The target is a bacterial flagellar FlbD family protein.

Target sequence: MIKLTRLNGSELYLNQDLIKSIEEKPDTTIELINGDRILVREQPDEIIDRIIAFRLRIVRLAGGDAQTTQSNVKSTNSFSFFPYF

Starting binder: PSEAEYRRRFRRENPTLGLIRRRLMRTAAEEGFSERTARAIVADIFETTFMNWLPEEKRREAARAAQ

Computed backbone of the complex, before any changes:
């Protein structure tokens, strides 16, 4: 979940996995995969940064290989959760 | 349409994923994550979003094939 702000100032928590596109028209419009549109105060770059921060935070909490986290010595590594090509 | 056709159409209709991929690879490197980790995260974002985007009929087919 990422926290965003509607145009009226109310707070919104959005499942970032549902985002299809982000555009400025001139307000920032988030189109969801179900066709719903949400207008928010955040700029597209801010939203993208929050999506990335959320994902990296999850990897760190799962014991990822970030420089500030000691490497795990066992198969409890969080990489086993992600699909690979 | 085949799954490959759905994946090509998904990429065309969801250009924001390209921006996320580029930004994530850069940010992960700056924060000390490996390239392998960053690619795994990008792959997960793509697959999760693609499965949510896929028409329900095709999601059911993909679920049966996975069993």
């Amino acid at each position: 979940m990422i926290k965003l702000t509607r145009l009226n100032g109310s707070e919104l928590y959005l499942n970032q996995d549902l985002i299809k596109s982000i555009e400025e028209k001139p307000d920032t419009t988030i189109e969801l995969i179900n066709g719903d549109r949400i207008l928010v105060r955040e700029q597209p770059d801010e939203i993208i940064d929050r999506i990335i921060a959320f994902r990296l935070r999850i990897v760190r909490l799962a014991g990822g290989d970030a420089q500030t986290t000691q490497s795990n010595v066992k198969s409890t590594n969080s990489f086993s959760f992600f699909p690979y090509f | 349409p085949s799954e490959a056709e759905y994946r090509r159409r998904f990429r065309r209709e969801n250009p924001t994923l390209g921006l996320i991929r580029r930004r994530l690879m850069r940010t992960a490197a700056e924060e000390g994550f490996s390239e392998r980790t960053a690619r795994a995260i990008v792959a997960d974002i793509f697959e999760t979003t693609f499965m949510n985007w896929l028409p329900e009929e095709k999601r059911r087919e993909a679920a049966r094939a996975a069993q």

Every structure and outcome here is a computed prediction, and none rests on a binding measurement.

What does T16W/T27V/E31Q do to the starting binder?

Result: Computed binding goes down sharply. All three positions lie in the binder's second helix. T16 hydrogen-bonds to the backbone of target I22, T27 rests against target I52, and E31 holds target R60 through a salt bridge and a backbone hydrogen bond. The mutant gives up both threonine hydroxyls and the glutamate's charge, and it has no reliable placement, so the damage cannot be apportioned. The starting design remains the incumbent.

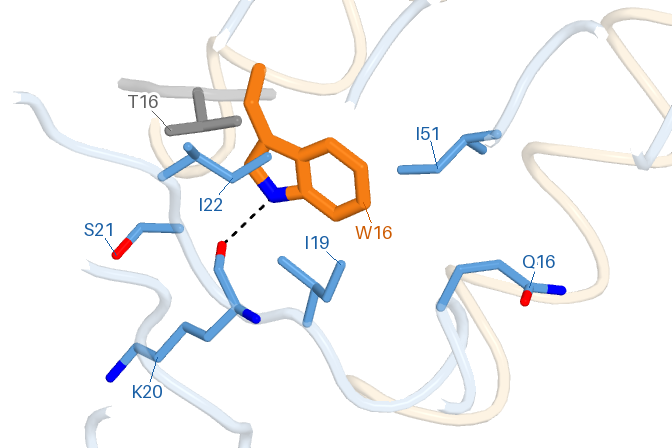
T16W near target K20, S21 and I22, with the old side chain in gray, the new one in orange and target residues in blue. These views use one predicted model apiece and draw its polar contacts as dashes; the text goes by what most predictions agree on, which may be fewer bonds.

How does N14L/E31Q compare?

Result: This mutant underperforms badly in silico. N14, in the loop before the second helix, lies against target K20, and leucine makes that position hydrophobic. No dependable binding mode emerges. Both mutants so far contain E31Q, which casts suspicion on losing the salt bridge to target R60, though neither tests it alone.

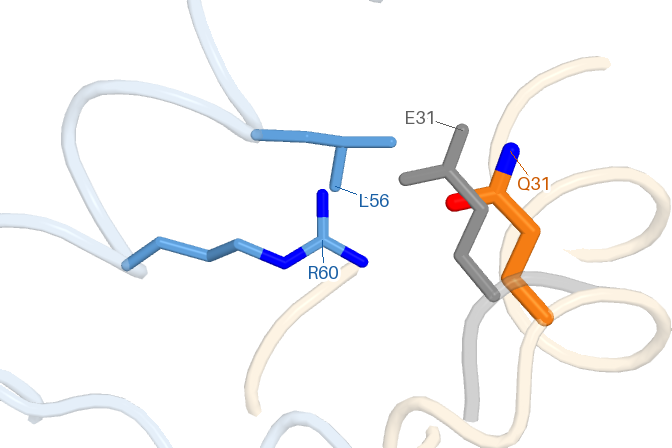
E31Q beside target L56 and R60, with the mutant overlaid on the earlier design's pose.

What happens with N14L/P55A?

Result: Predicted binding is greatly improved. L14 still lies against target K20, where leucine may suit the hydrocarbon stem of the lysine. Position 55, in the third helix, has no persistent target contact before or after, but alanine generally fits a helix better than proline. The binder shifts: its E13 gains a salt bridge to target K20, its E56 meets target N34, and its R60 hydrogen-bonds to the backbone of target I33. Either substitution could be responsible, and both carry forward in the new incumbent.

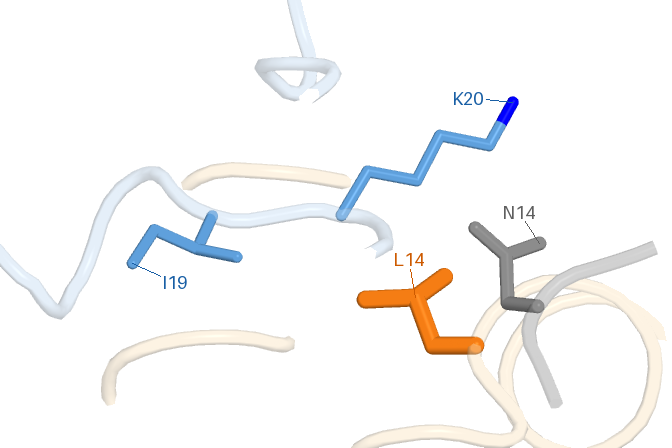
N14L next to target I19 and K20.

What is the effect of R21F/A40L?

Result: The pair is predicted to destabilize the complex severely. Neither R21 in the second helix nor A40 in the third has a regular partner on the target. F21 finds none either, while L40 reaches V73 in the target's C-terminal tail. Meanwhile, binder F33 loses touch with target A66. The new contact may come at the expense of the existing fit.

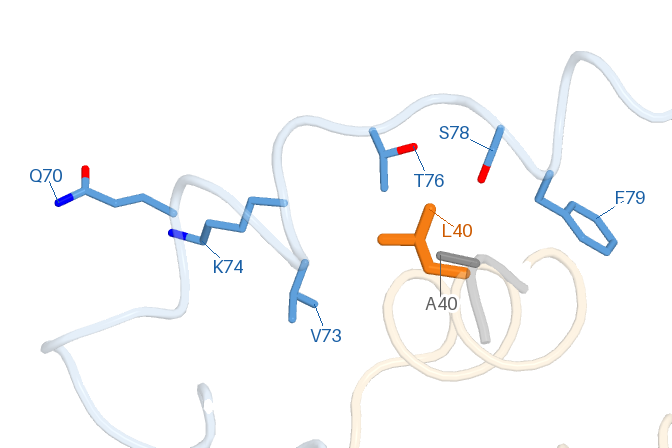
A40L with target Q70, V73, K74 and neighboring residues.

How does the binder respond to T27I/F46I?

Result: Computed binding falls a long way. In the incumbent, T27 sits against target I52 and L56, a hydrophobic patch that might seem to invite isoleucine. F46, in the third helix, makes no lasting target contact. The mutant cannot be placed with confidence, so crowding at 27 and disturbed packing within the binder at 46 are both only possibilities.

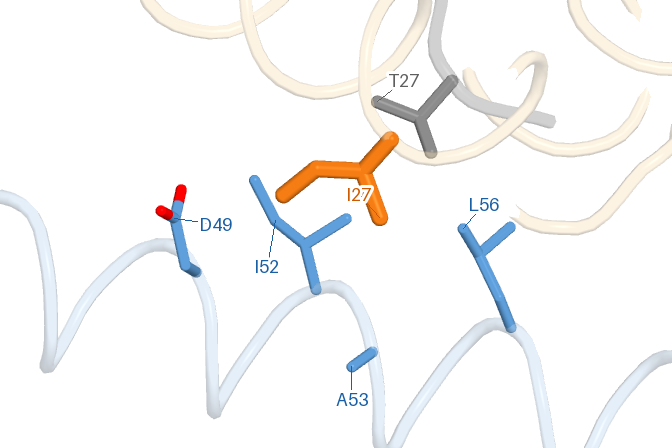
T27I facing target D49, I52, A53 and L56.

Where does L14Y/A55P leave the design?

Result: Predicted binding is much reduced. Tyrosine puts a large ring where L14 meets target K20, and proline returns to the third helix, removing a backbone hydrogen-bond donor. The prediction settles on no convincing arrangement. Since both of the incumbent's substitutions are replaced together, their contributions remain entangled.

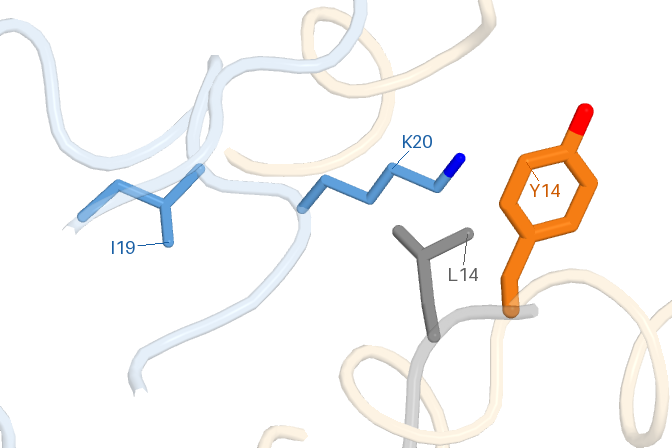
L14Y near target I19 and K20, with the mutant superimposed on the earlier design's pose.

What comes of I20L/T27V/T49S?

Result: The mutant underperforms in silico, plainly though not drastically. In the second helix, I20 touches target I48, whereas L20 meets target I51 and I52 instead. V27 keeps target I52 but loses L56. In the third helix, T49 grazes target D17 and I19, and the smaller serine grazes only D17. Even these conservative substitutions rearrange the packing, suggesting that shape matters here as well as hydrophobicity.

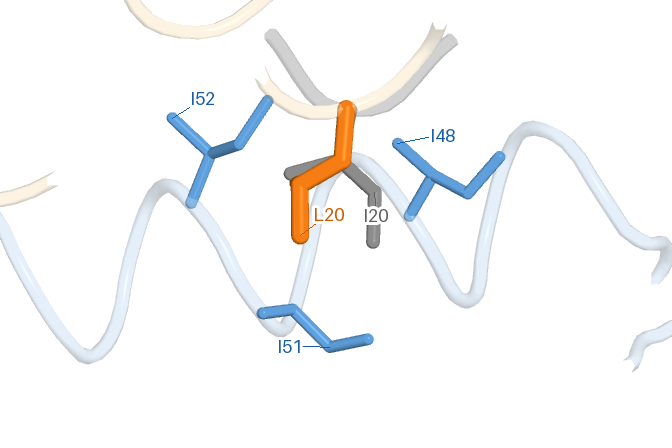
I20L among target I48, I51 and I52.

How does R11M/D44Y fare?

Result: Computed binding drops steeply. D44, in the third helix, forms a salt bridge with target R55. Tyrosine still lies against that arginine but cannot balance its charge. In the first helix, R11 has no consistent partner, while M11 picks up F82 in the target's tail. The lost salt bridge is a plausible cause, although it is not tested separately.

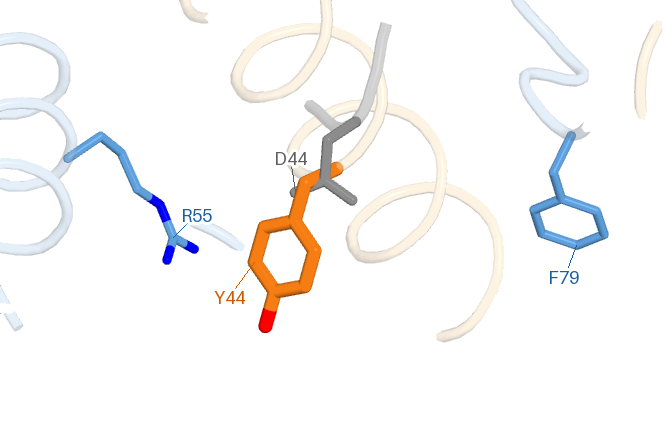
D44Y with target R55 and F79.

What does R23S/F33M change?

Result: It is predicted to destabilize the complex greatly. R23, in the second helix, forms salt bridges with target D45 and D49 and lies along target I48 and I52. F33, in the following loop, nestles among target L56, V59, R60 and A66. Serine has neither arginine's reach nor its charge, and methionine trades a rigid ring for a flexible chain. Either loss could explain why the mutant finds no credible position.

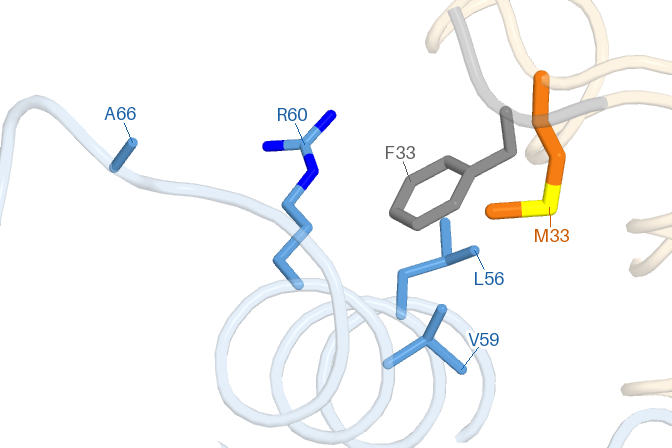
F33M amid target L56, V59, R60 and A66.

What follows from I45F/T49L in the third helix?

Result: The mutant falls far short of the incumbent in silico. I45 contacts target R55, and phenylalanine keeps that contact while adding target I51. L49 presses on target D17, which threonine only brushed, and binder L24 gains target L56. The added contacts do not explain the decline, though placing leucine against a charged aspartate may carry a cost.

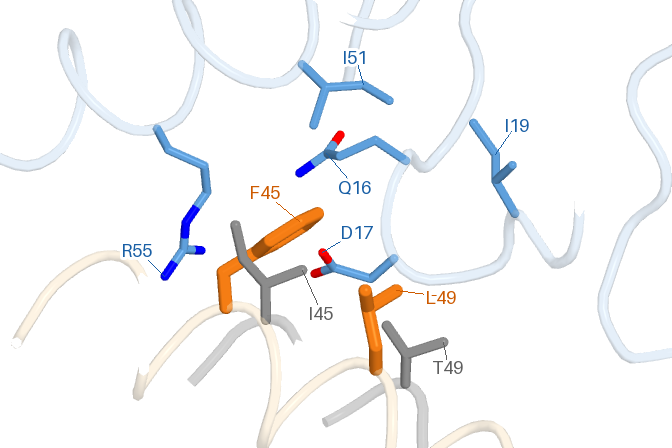
I45F and T49L with target D17, I19, I51 and R55.

How does E13Y/F46M affect the complex?

Result: Predicted binding is heavily reduced. E13, in the first helix, exchanges its salt bridge with target K20 for uncharged packing by tyrosine. Position 46 stays out of regular contact. Elsewhere, binder R7 meets F81 in the target's tail, and binder F33 again loses target A66. Giving up the charge pair may contribute, but so may the loss of the ring at 46.

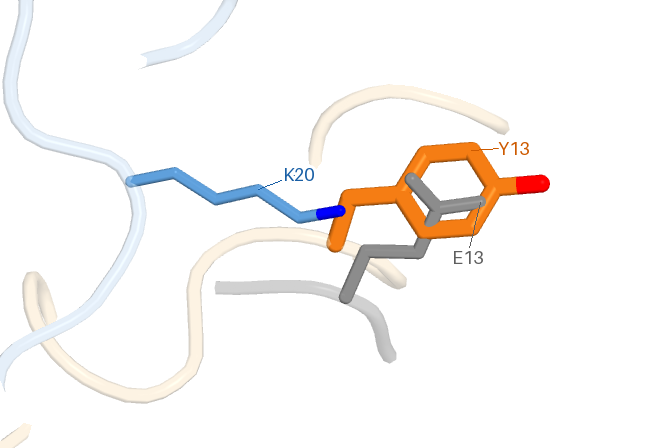
E13Y beside target K20.

What about L17N/A43V/E47K?

Result: Computed binding goes down by a wide margin. None of the original residues holds a stable target contact, and neither does N17 in the second helix. In the third helix, V43 meets target S78 and F79, while K47 skims target F81 and F82. The binder moves, bringing its R7 and F50 onto target F81 and separating its F33 from target A66. The tail may be drawing it away from a better fit.

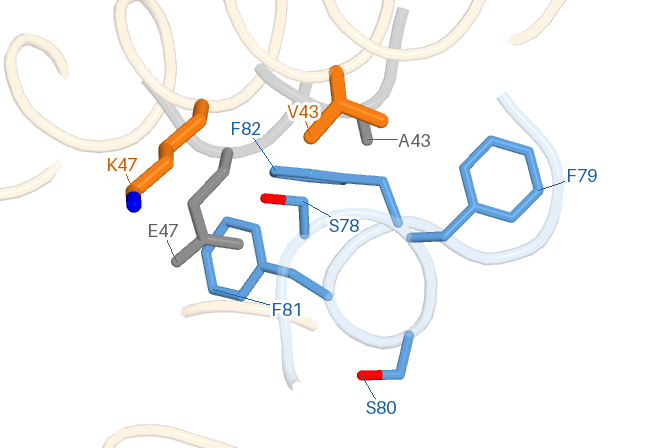
A43V and E47K alongside target S78, F79, F81 and F82.

What does the prediction make of E31D/A40F/F46I?

Result: This combination underperforms severely in silico. Aspartate keeps the charge that E31 offers target R60, but on a shorter side chain. The other substitutions add a ring at 40 and remove one at 46, neither a regular contact site. With no trustworthy model of the complex, insufficient reach at 31 is just one candidate explanation.

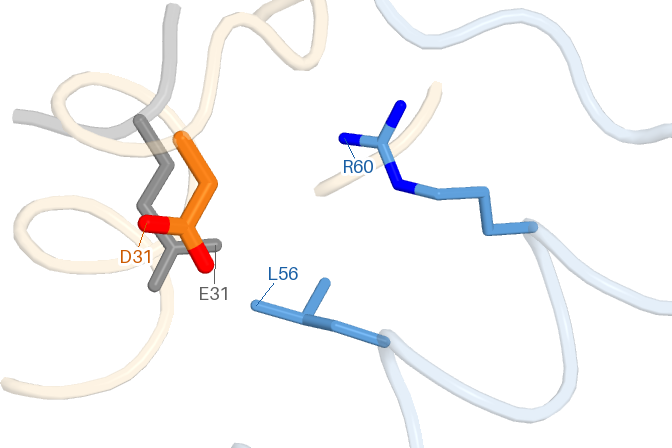
E31D near target L56 and R60.

How does F46L/E56D measure up?

Result: Predicted binding is reduced substantially, and the binder's placement becomes uncertain. E56, in the third helix, rests against target N34, and aspartate may be too short to do the same. Every mutant with a nonaromatic residue at 46 has now done poorly. That hints at a structural role for the ring, although each carried other substitutions.

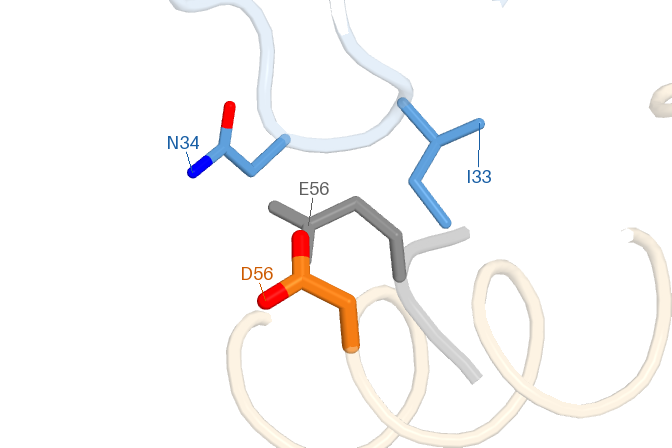
E56D next to target I33 and N34.

What happens with T37V/F46Y/T49N?

Result: The mutant clearly outperforms the incumbent in silico. All three substitutions are in the third helix. T37 only brushes target V59, whereas V37 packs against target D65. Y46 retains an aromatic ring and still has no regular target partner. N49 turns a glancing contact with target D17 into packing and a hydrogen bond. Its amide plausibly suits that site better than the short serine or nonpolar leucine tried earlier, but the gain belongs to the trio, which carries forward as the new incumbent.

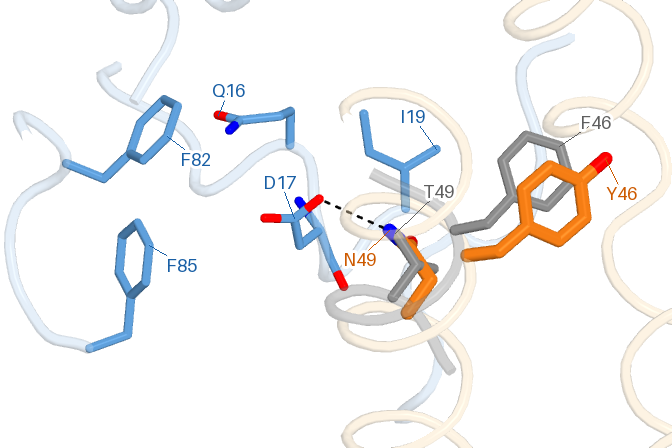
T49N and F46Y with target Q16, D17, I19, F82 and F85.

What is the effect of L14F/N49P?

Result: The pair is predicted to destabilize the complex markedly. F14 keeps target K20 and adds target I33, while binder I20 and R23 gain target I48 and I52, respectively. However, P49 loses the hydrogen bond to target D17 and hardly reaches that residue. Binder N52 also loses its hydrogen bond to the D17 backbone, and binder E56 leaves target I33. Proline may distort the third helix, though the larger ring at 14 could share the blame.

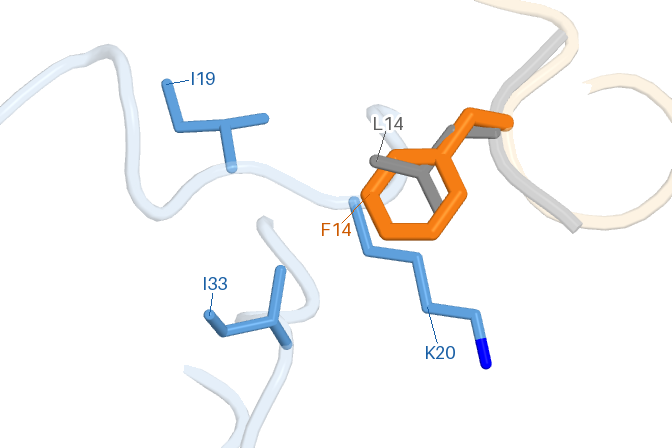
L14F with target I19, K20 and I33.

The best design overall is therefore N14L/T37V/F46Y/T49N/P55A, with a confidently modelled interface and predicted binding far above that of the start.

Final binder: PSEAEYRRRFRRELPTLGLIRRRLMRTAAEEGFSERVARAIVADIYETNFMNWLAEEKRREAARAAQ

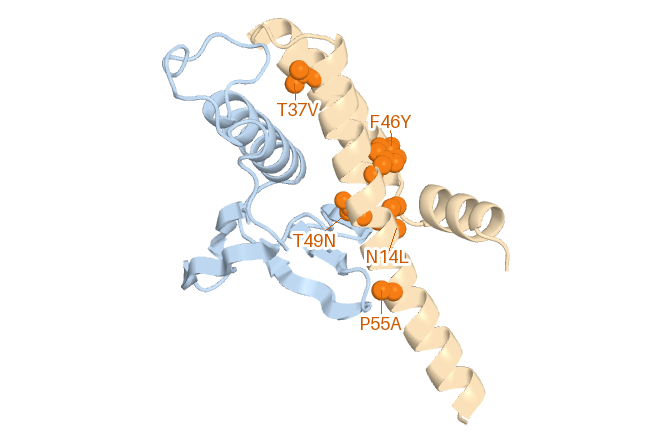
The whole final complex, with the target in pale blue, the binder in pale orange and side chains that differ from the start as orange spheres.

The predictions favor a closely fitted hydrophobic center. Binder L19, I20, L24 and T27 cover target I48, I51, I52 and L56, the ring of binder F33 sits among target L56, V59, R60 and A66, and binder I41 and I45 lie along target R55. Around this center they favor complementary charges: binder E13 with target K20, binder R23 with target D45 and D49, binder E31 with target R60, binder R36 with target D65, and binder D44 with target R55.

At the edges, the favored binder has leucine at 14 against target K20, valine at 37 against target D65, asparagines at 49 and 52 hydrogen-bonding to target D17, and E56 and R60 reaching target I33. Away from the interface, it has an aromatic residue at 46 and alanine at 55.

Because substitutions always came in groups, the cautions are inferences. The predictions disfavor neutralizing or shortening the charged contacts, putting aromatic rings at 14, introducing proline at 49 or 55, and adding hydrophobic side chains that reach for the target's C-terminal tail.